# A minibinder against the molybdopterin synthase catalytic subunit

The target was the catalytic subunit of molybdopterin synthase from Planctomycetota: MNINVQIIDGPLPREPIALLAGGAGAVVDFEGIVRPDEGGRGIEGLHYQTYDPMAKMSLRKLAEQACERFGLISLSVEHSRGHVPTGQCSFRLRIAAAHRKEALAAMDWFIDVMKRDVPIWKQPVFTDQAETTTR

The starting design was a minibinder of 75 residues: DEIERKEFEHNGKKYRLEGEELKNDDGNKIYAFRLSVLDEKNKWVEILYQRFLDDDFSDPVDDFIEFLIKKGLLQ

Structure prediction before any mutation:
Amino acid sequence: MNINVQIIDGPLPREPIALLAGGAGAVVDFEGIVRPDEGGRGIEGLHYQTYDPMAKMSLRKLAEQACERFGLISLSVEHSRGHVPTGQCSFRLRIAAAHRKEALAAMDWFIDVMKRDVPIWKQPVFTDQAETTTR
Amino acid sequence: DEIERKEFEHNGKKYRLEGEELKNDDGNKIYAFRLSVLDEKNKWVEILYQRFLDDDFSDPVDDFIEFLIKKGLLQ
């Protein structure tokens, strides 16, 4: 069972970390992309605040629980910390399993639990706020 | 099981942080933090509720207060 957990300052790179998928019949990938609006207001990005080191420890524990619960082959999760501009990737989850049913179920379950029980939260940077100062 | 509760002041406002060990819907151990501020009508208003998957915490409430202050996350 192979688990990779990374918290990365800024946007996630386009090239994902390699996933060890020997024996997998399914690989599922999910990317979270920062959208250009929040509640009807334009944003230039999101600031992701993490409670460190608990954010990474919680992600690792969740990854371990997912692998045990769904019998996964491997799981790789990457999450941004700090500023991520609109259009860029802030979250990547890659899951390998013997069959698609486990991989898809684990993907949905992981994301739901992460949003509740991992201490990472986002603060929008509204377009008008981004213009305020030059020093 | 047990609720740890601490009131503190920051920038002239009163806050209360409550920390509690719980289990989530899947039976896994979590900590839950509830941060409240005392408003001008002397009512506690919740401003943050956050949960953590972690079972090795020595001083969870004091550590989180320090974090909130150092990161400038209070009003």

The site had two neighbouring regions. In one, target Tyr51, Met54, Pro119 and Trp121 offered a largely nonpolar surface to the binder's phenylalanines. In the other, target Lys61, Gln65, Arg69 and Asp117 formed salt bridges and hydrogen bonds with the binder's strands and loops.

All structures and binding changes described here were computed, not measured. Each variant was made from the best design so far, the incumbent, and compared with it.

## The strands and the rim of the site

The first variant combined Asn28→Trp with Phe52→Ile. In the binder's third strand, Asn28 had hydrogen-bonded to target Gln65; in the fourth, Phe52 had rested against target Tyr51 and Pro119. The pair was predicted to impair binding severely. No reliable pose emerged, and the blame could not be divided between the replacements.

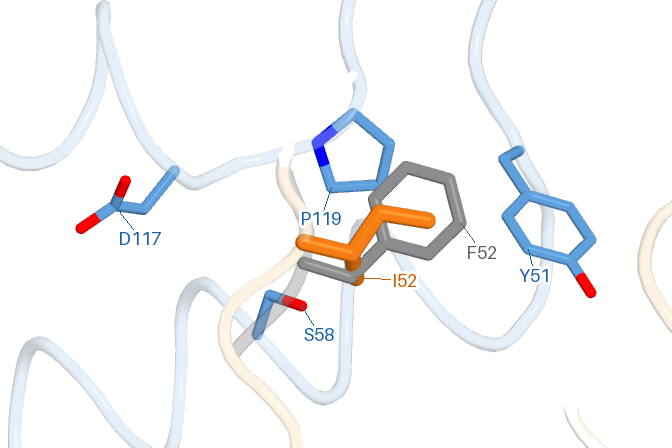
Phe52→Ile near target Tyr51 and Pro119, with the old side chain in gray, the new one in orange and target residues in blue. The close-ups each come from a single predicted structure, whose polar contacts are dashed; the discussion ignores those that don't recur across predictions.

Lys71→Leu altered a residue of the binder's helix that only grazed target Gln49. This variant was expected to be a much weaker binder and could not be placed with confidence. So slight a contact did not explain so large a loss.

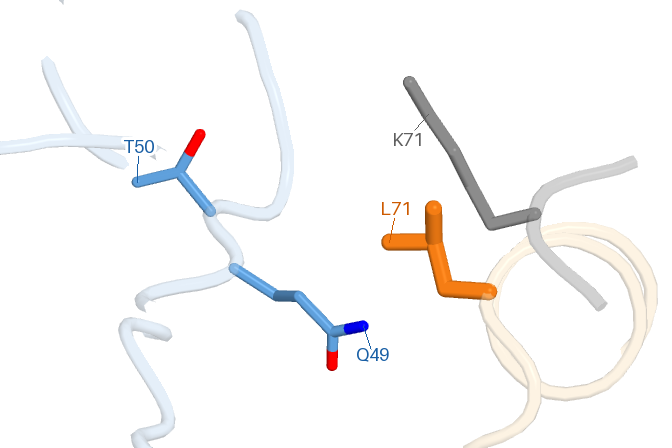
Lys71→Leu beside target Gln49 and Thr50.

Asp25→Glu lengthened a binder loop residue that had no consistent partner on the target. It was predicted to improve binding, and the variant became the incumbent. Glu25 lay against target Arg116 and formed a salt bridge with it. The extra methylene probably brought the carboxylate within reach, outweighing repulsion from nearby target Asp117.

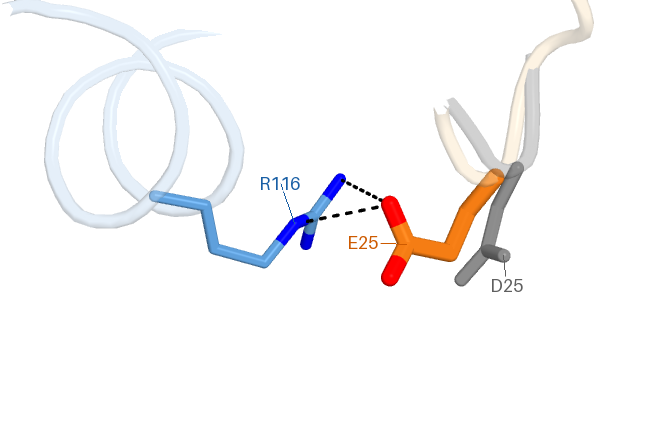
Asp25→Glu beside target Arg116.

## Around target Asp117 and Tyr51

Arg51→Tyr and Leu53→Ser changed the binder's fourth strand and the following loop. Arg51 had formed a salt bridge with target Asp117. Leu53 had nestled among target Ser58, Lys61, Leu62 and Asp117, its backbone hydrogen-bonded to Ser58 and to the backbone of Asp117. The variant underperformed badly in silico, with no dependable pose. Both a complementary charge and a well-packed side chain had gone, and either might have mattered.

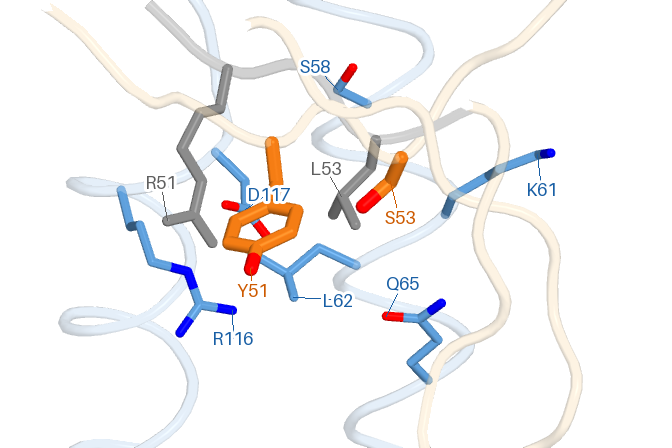
Arg51→Tyr and Leu53→Ser near target Ser58, Leu62, Arg116 and Asp117.

In the binder's helix, Phe67→Leu accompanied Lys71→Gln. Phe67 had spanned target Gln49, Tyr51 and Trp121, while Lys71 merely brushed Gln49. The replacements were predicted to destabilize the complex greatly, leaving its geometry uncertain. Leucine may have covered the aromatic patch poorly, although replacing Lys71 alone had already proved costly.

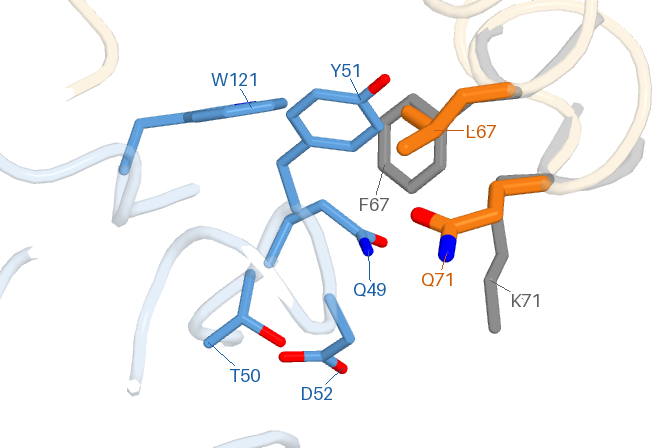
Phe67→Leu and Lys71→Gln near target Gln49, Tyr51 and Trp121, with the variant laid onto the earlier pose.

Glu25→Trp replaced the loop's partner for target Arg116, and Asp63→Leu changed a helix residue at the fringe of target Tyr51. Together they were predicted to be very harmful. No convincing pose was found, but tryptophan could not have kept the salt bridge, a plausible part of the loss.

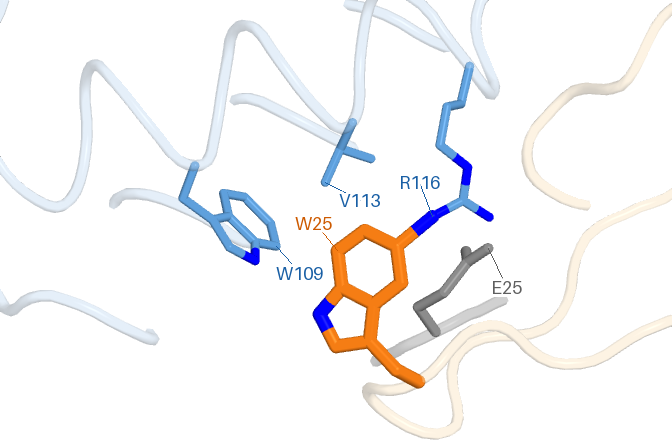
Glu25→Trp near target Trp109, Val113 and Arg116.

Phe52→Tyr and Phe67→Asp altered two binder rings that both touched target Tyr51. A far weaker binder was expected. Tyr52 retained target Tyr51 and Pro119 and added Met54, whereas Asp67 made no lasting contact. Binder Glu25 also lost its packing against target Arg116, and binder Gln50 its hydrogen bond to the backbone of target Val118. Exchanging the ring at position 67 for a small, charged group seemed the likelier cause.

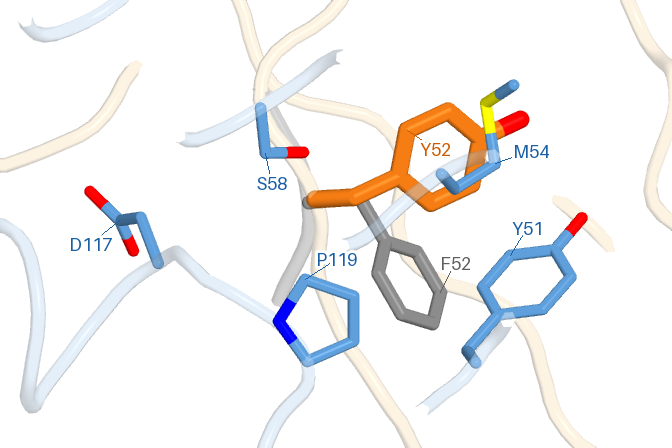
Phe52→Tyr among target Tyr51, Met54 and Pro119.

Asn28→Arg and Gln50→Asp put charges in place of two strand amides. Asn28 had bonded to target Gln65; Gln50 had bonded to the backbone of target Val118 and leaned on Pro119 and Trp121. Binding was predicted to be greatly impaired, and no trustworthy pose remained. Aspartate's inability to donate a side-chain hydrogen bond may have contributed.

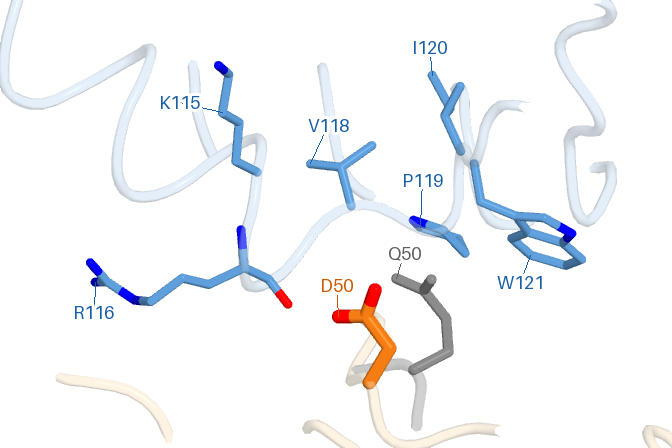
Gln50→Asp near target Val118, Pro119 and Trp121, with the variant laid onto the earlier pose.

Ile30→Val trimmed a third-strand residue touching target Asp117, while Asp63→His changed the helix residue that skimmed target Tyr51. This variant outperformed the incumbent in silico, and both replacements were carried forward. Val30 kept its contact, His63 packed against target Tyr51 and hydrogen-bonded to it, and binder Phe33 now reached the same tyrosine. A polar ring plausibly suited this partner, though the effect of histidine was not isolated.

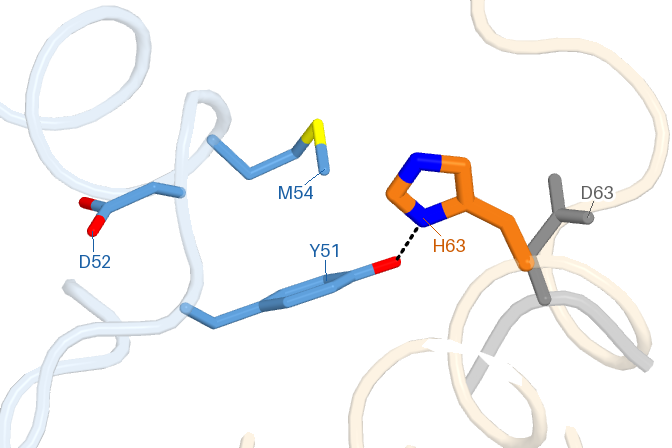
Asp63→His beside target Tyr51, Asp52 and Met54.

## The flanking contacts

Phe33→Trp enlarged the third-strand ring on target Tyr51, and Leu73→Glu put a charge on a loop residue resting on target Gln49. The combination was predicted to be harmful. Neither new side chain held a contact. Binder Phe52 lost target Tyr51 and binder Phe67 lost target Gln49. New contacts from binder Asp59 to target Met54 and from binder Lys71 to target Gln49 apparently failed to compensate.

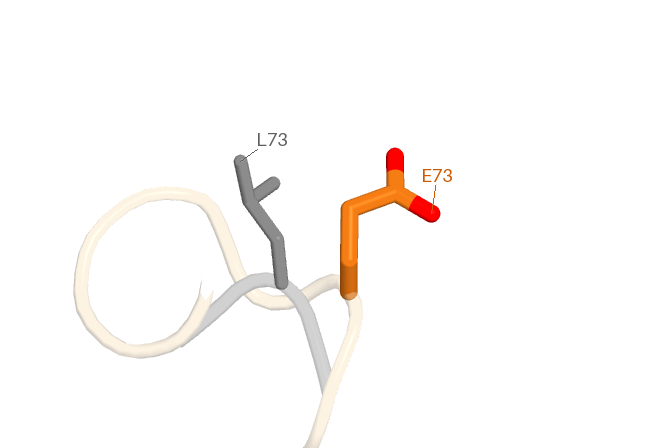
Leu73→Glu, with the old binder laid onto the new pose and no target residue close enough to draw.

Glu25→Leu changed the residue paired with target Arg116, and Pro60→Val a helix residue in glancing contact with target Tyr51. The complex was predicted to be strongly destabilized. Val60 remained marginal, while Leu25 had no stable partner, which pointed to the missing salt bridge without excluding an effect on the helix.

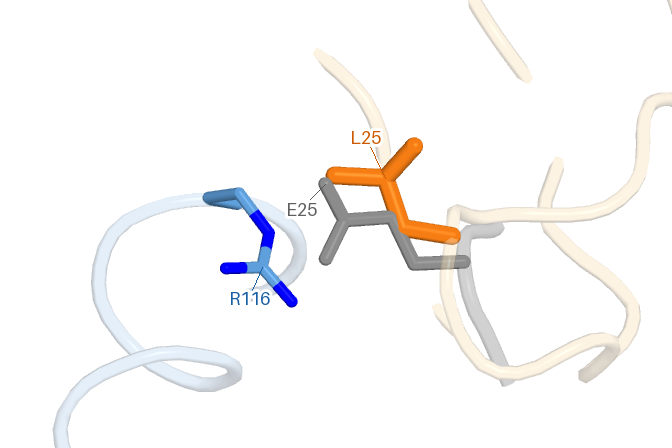
Glu25→Leu beside target Arg116.

## The fourth strand and its neighbours

Leu48→Ile and Arg51→Pro both fell in the binder's fourth strand, where Leu48 had touched target Trp121 and Arg51 had paired with target Asp117. The variant underperformed in silico. Ile48 lost its contact, and Pro51 touched Asp117 without a salt bridge. Binder Val30 also left that aspartate. These losses seemingly outweighed new contacts from binder Gln50 and Phe64 to target Trp121, and from binder Lys71 to target Gln49.

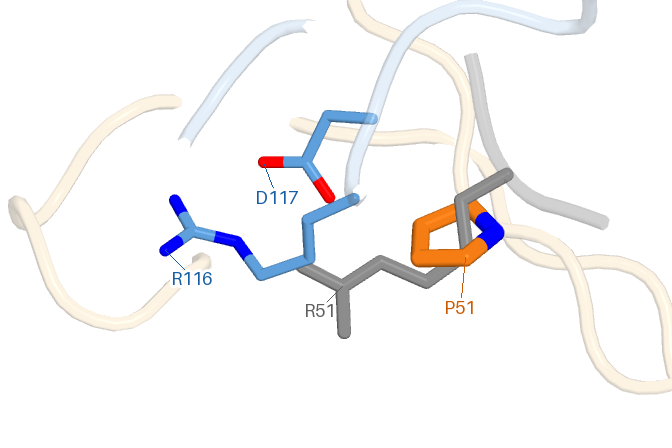
Arg51→Pro beside target Arg116 and Asp117.

Asp26→Met was combined with Arg51→Tyr. The loop aspartate had formed a salt bridge with target Arg69 and a hydrogen bond with target Trp109, while Arg51 had engaged target Asp117. The pair was predicted to impair binding sharply and gave no credible pose. Neither neutral side chain could sustain a salt bridge, a possible reason.

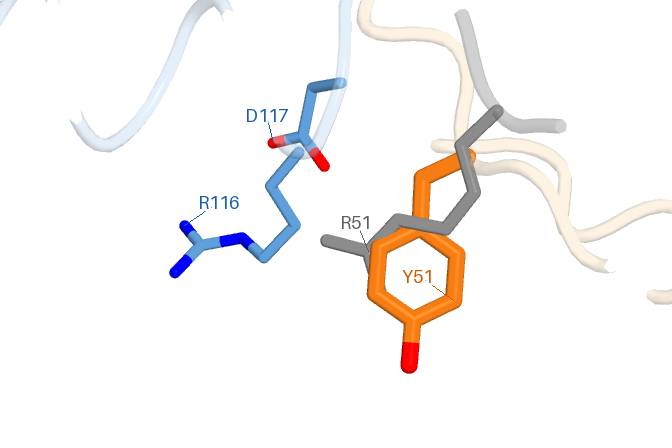
Arg51→Tyr near target Arg116 and Asp117.

Leu53→Lys changed the loop residue lodged against target Ser58, Lys61, Leu62 and Asp117, and Phe64→Ile removed a helix ring from target Tyr51. The result was expected to be a much weaker binder, with no well-defined placement. A positive charge beside target Lys61 may have been unfavourable, as may the reduced aromatic packing.

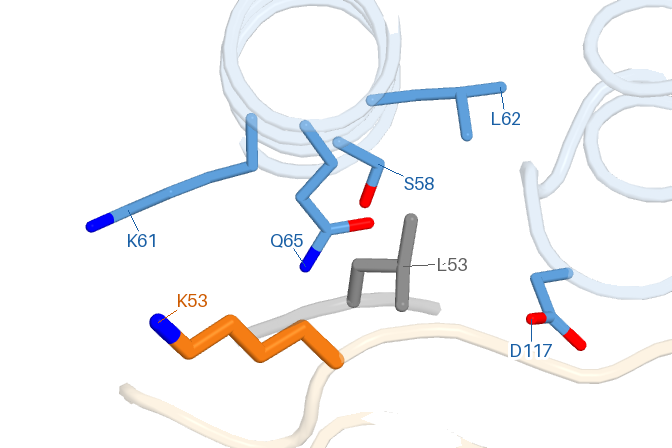
Leu53→Lys among target Ser58, Lys61, Leu62 and Asp117.

Arg51→Tyr then appeared alone, at the position that paired with target Asp117 close to target Arg116. It was predicted to be very harmful, and again no reliable pose emerged. This replacement could therefore have accounted for both earlier results that included it. Since the proline variant had also lost the salt bridge yet suffered less, a poor fit of the bulky ring probably added to the cost.

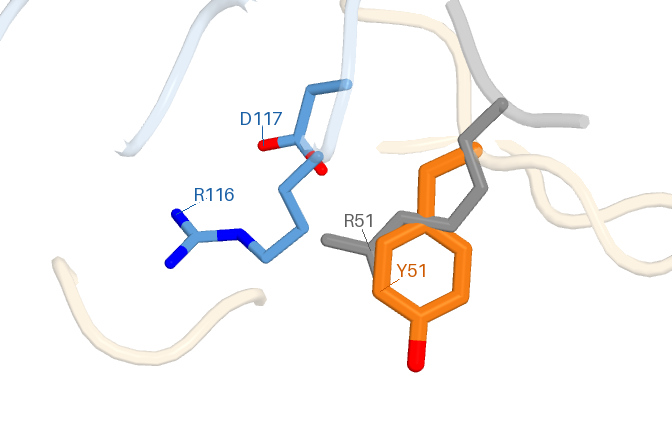
The single replacement Arg51→Tyr beside target Arg116 and Asp117.

Leu22→Ile altered a second-strand residue with no regular target contact, and Phe52→Val shrank the side chain lying on target Tyr51, Met54 and Pro119. The pair was predicted to be helpful, giving a new incumbent. Ile22 stayed out of contact and Val52 kept the same partners, while binder Gln50 lost its hold on target Val118 and Pro119. The contacts did not explain the gain, although the preference of β-branched residues for strands may have played a part.

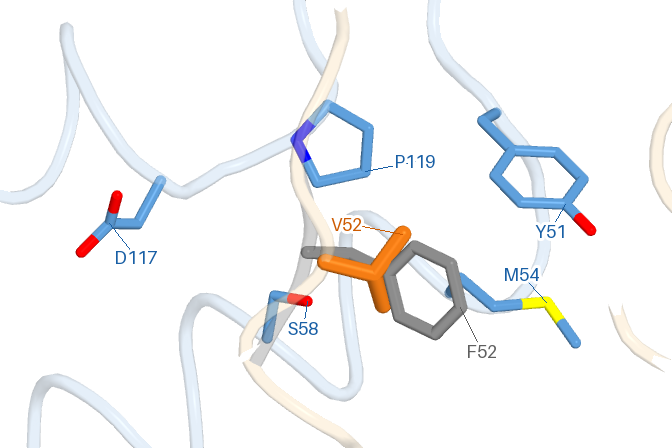
Phe52→Val among target Tyr51, Met54 and Pro119.

Glu25→Ala shortened the partner of target Arg116, and Gln50→Ile replaced an amide resting on target Trp121. This variant was expected to be a weaker binder. It adopted a different pose, with Ala25 out of contact and Ile50 against target Phe30. Losing the salt bridge while adding a hydrophobic side chain may have encouraged the shift.

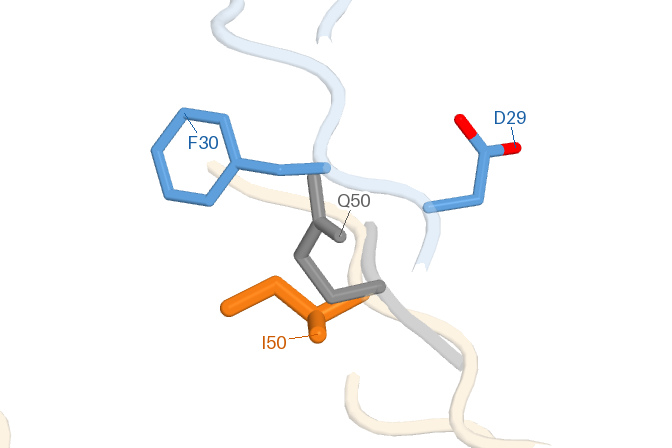
Gln50→Ile near target Asp29 and Phe30, with the old binder laid onto the new pose.

## The interface as a whole

The best design carried Leu22→Ile, Asp25→Glu, Ile30→Val, Phe52→Val and Asp63→His, and was expected to be a far stronger binder than the starting design.

Its sequence was: DEIERKEFEHNGKKYRLEGEEIKNEDGNKVYAFRLSVLDEKNKWVEILYQRVLDDDFSDPVDHFIEFLIKKGLLQ

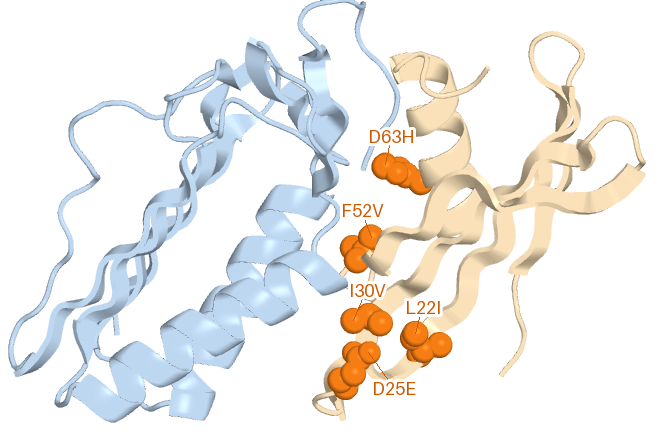
The final complex, with the target in pale blue, the binder in pale orange and the side chains that differ from the start as orange spheres.

In the polar region, the predictions favoured complementary charges: a binder glutamate at position 25, long enough to reach target Arg116, and an arginine at 51 facing target Asp117. Single replacements supported both. The best design also kept Asp26 against target Arg69 and Arg116, Asn28 against target Gln65, and Leu53 against target Ser58, Leu62 and Asp117, although these were changed only in combinations.

Around target Tyr51, the predictions favoured close packing by binder Phe33, Phe64 and Phe67, with a hydrogen-bonding histidine at 63. Valine sufficed at 52, and binder Leu48 and Gln50 covered target Trp121. This evidence also came from paired replacements. The predictions argued against uncharged residues at binder position 25, tyrosine at 51 and leucine at 71, and, less directly, against introducing charges at 28, 50, 53, 67 or 73.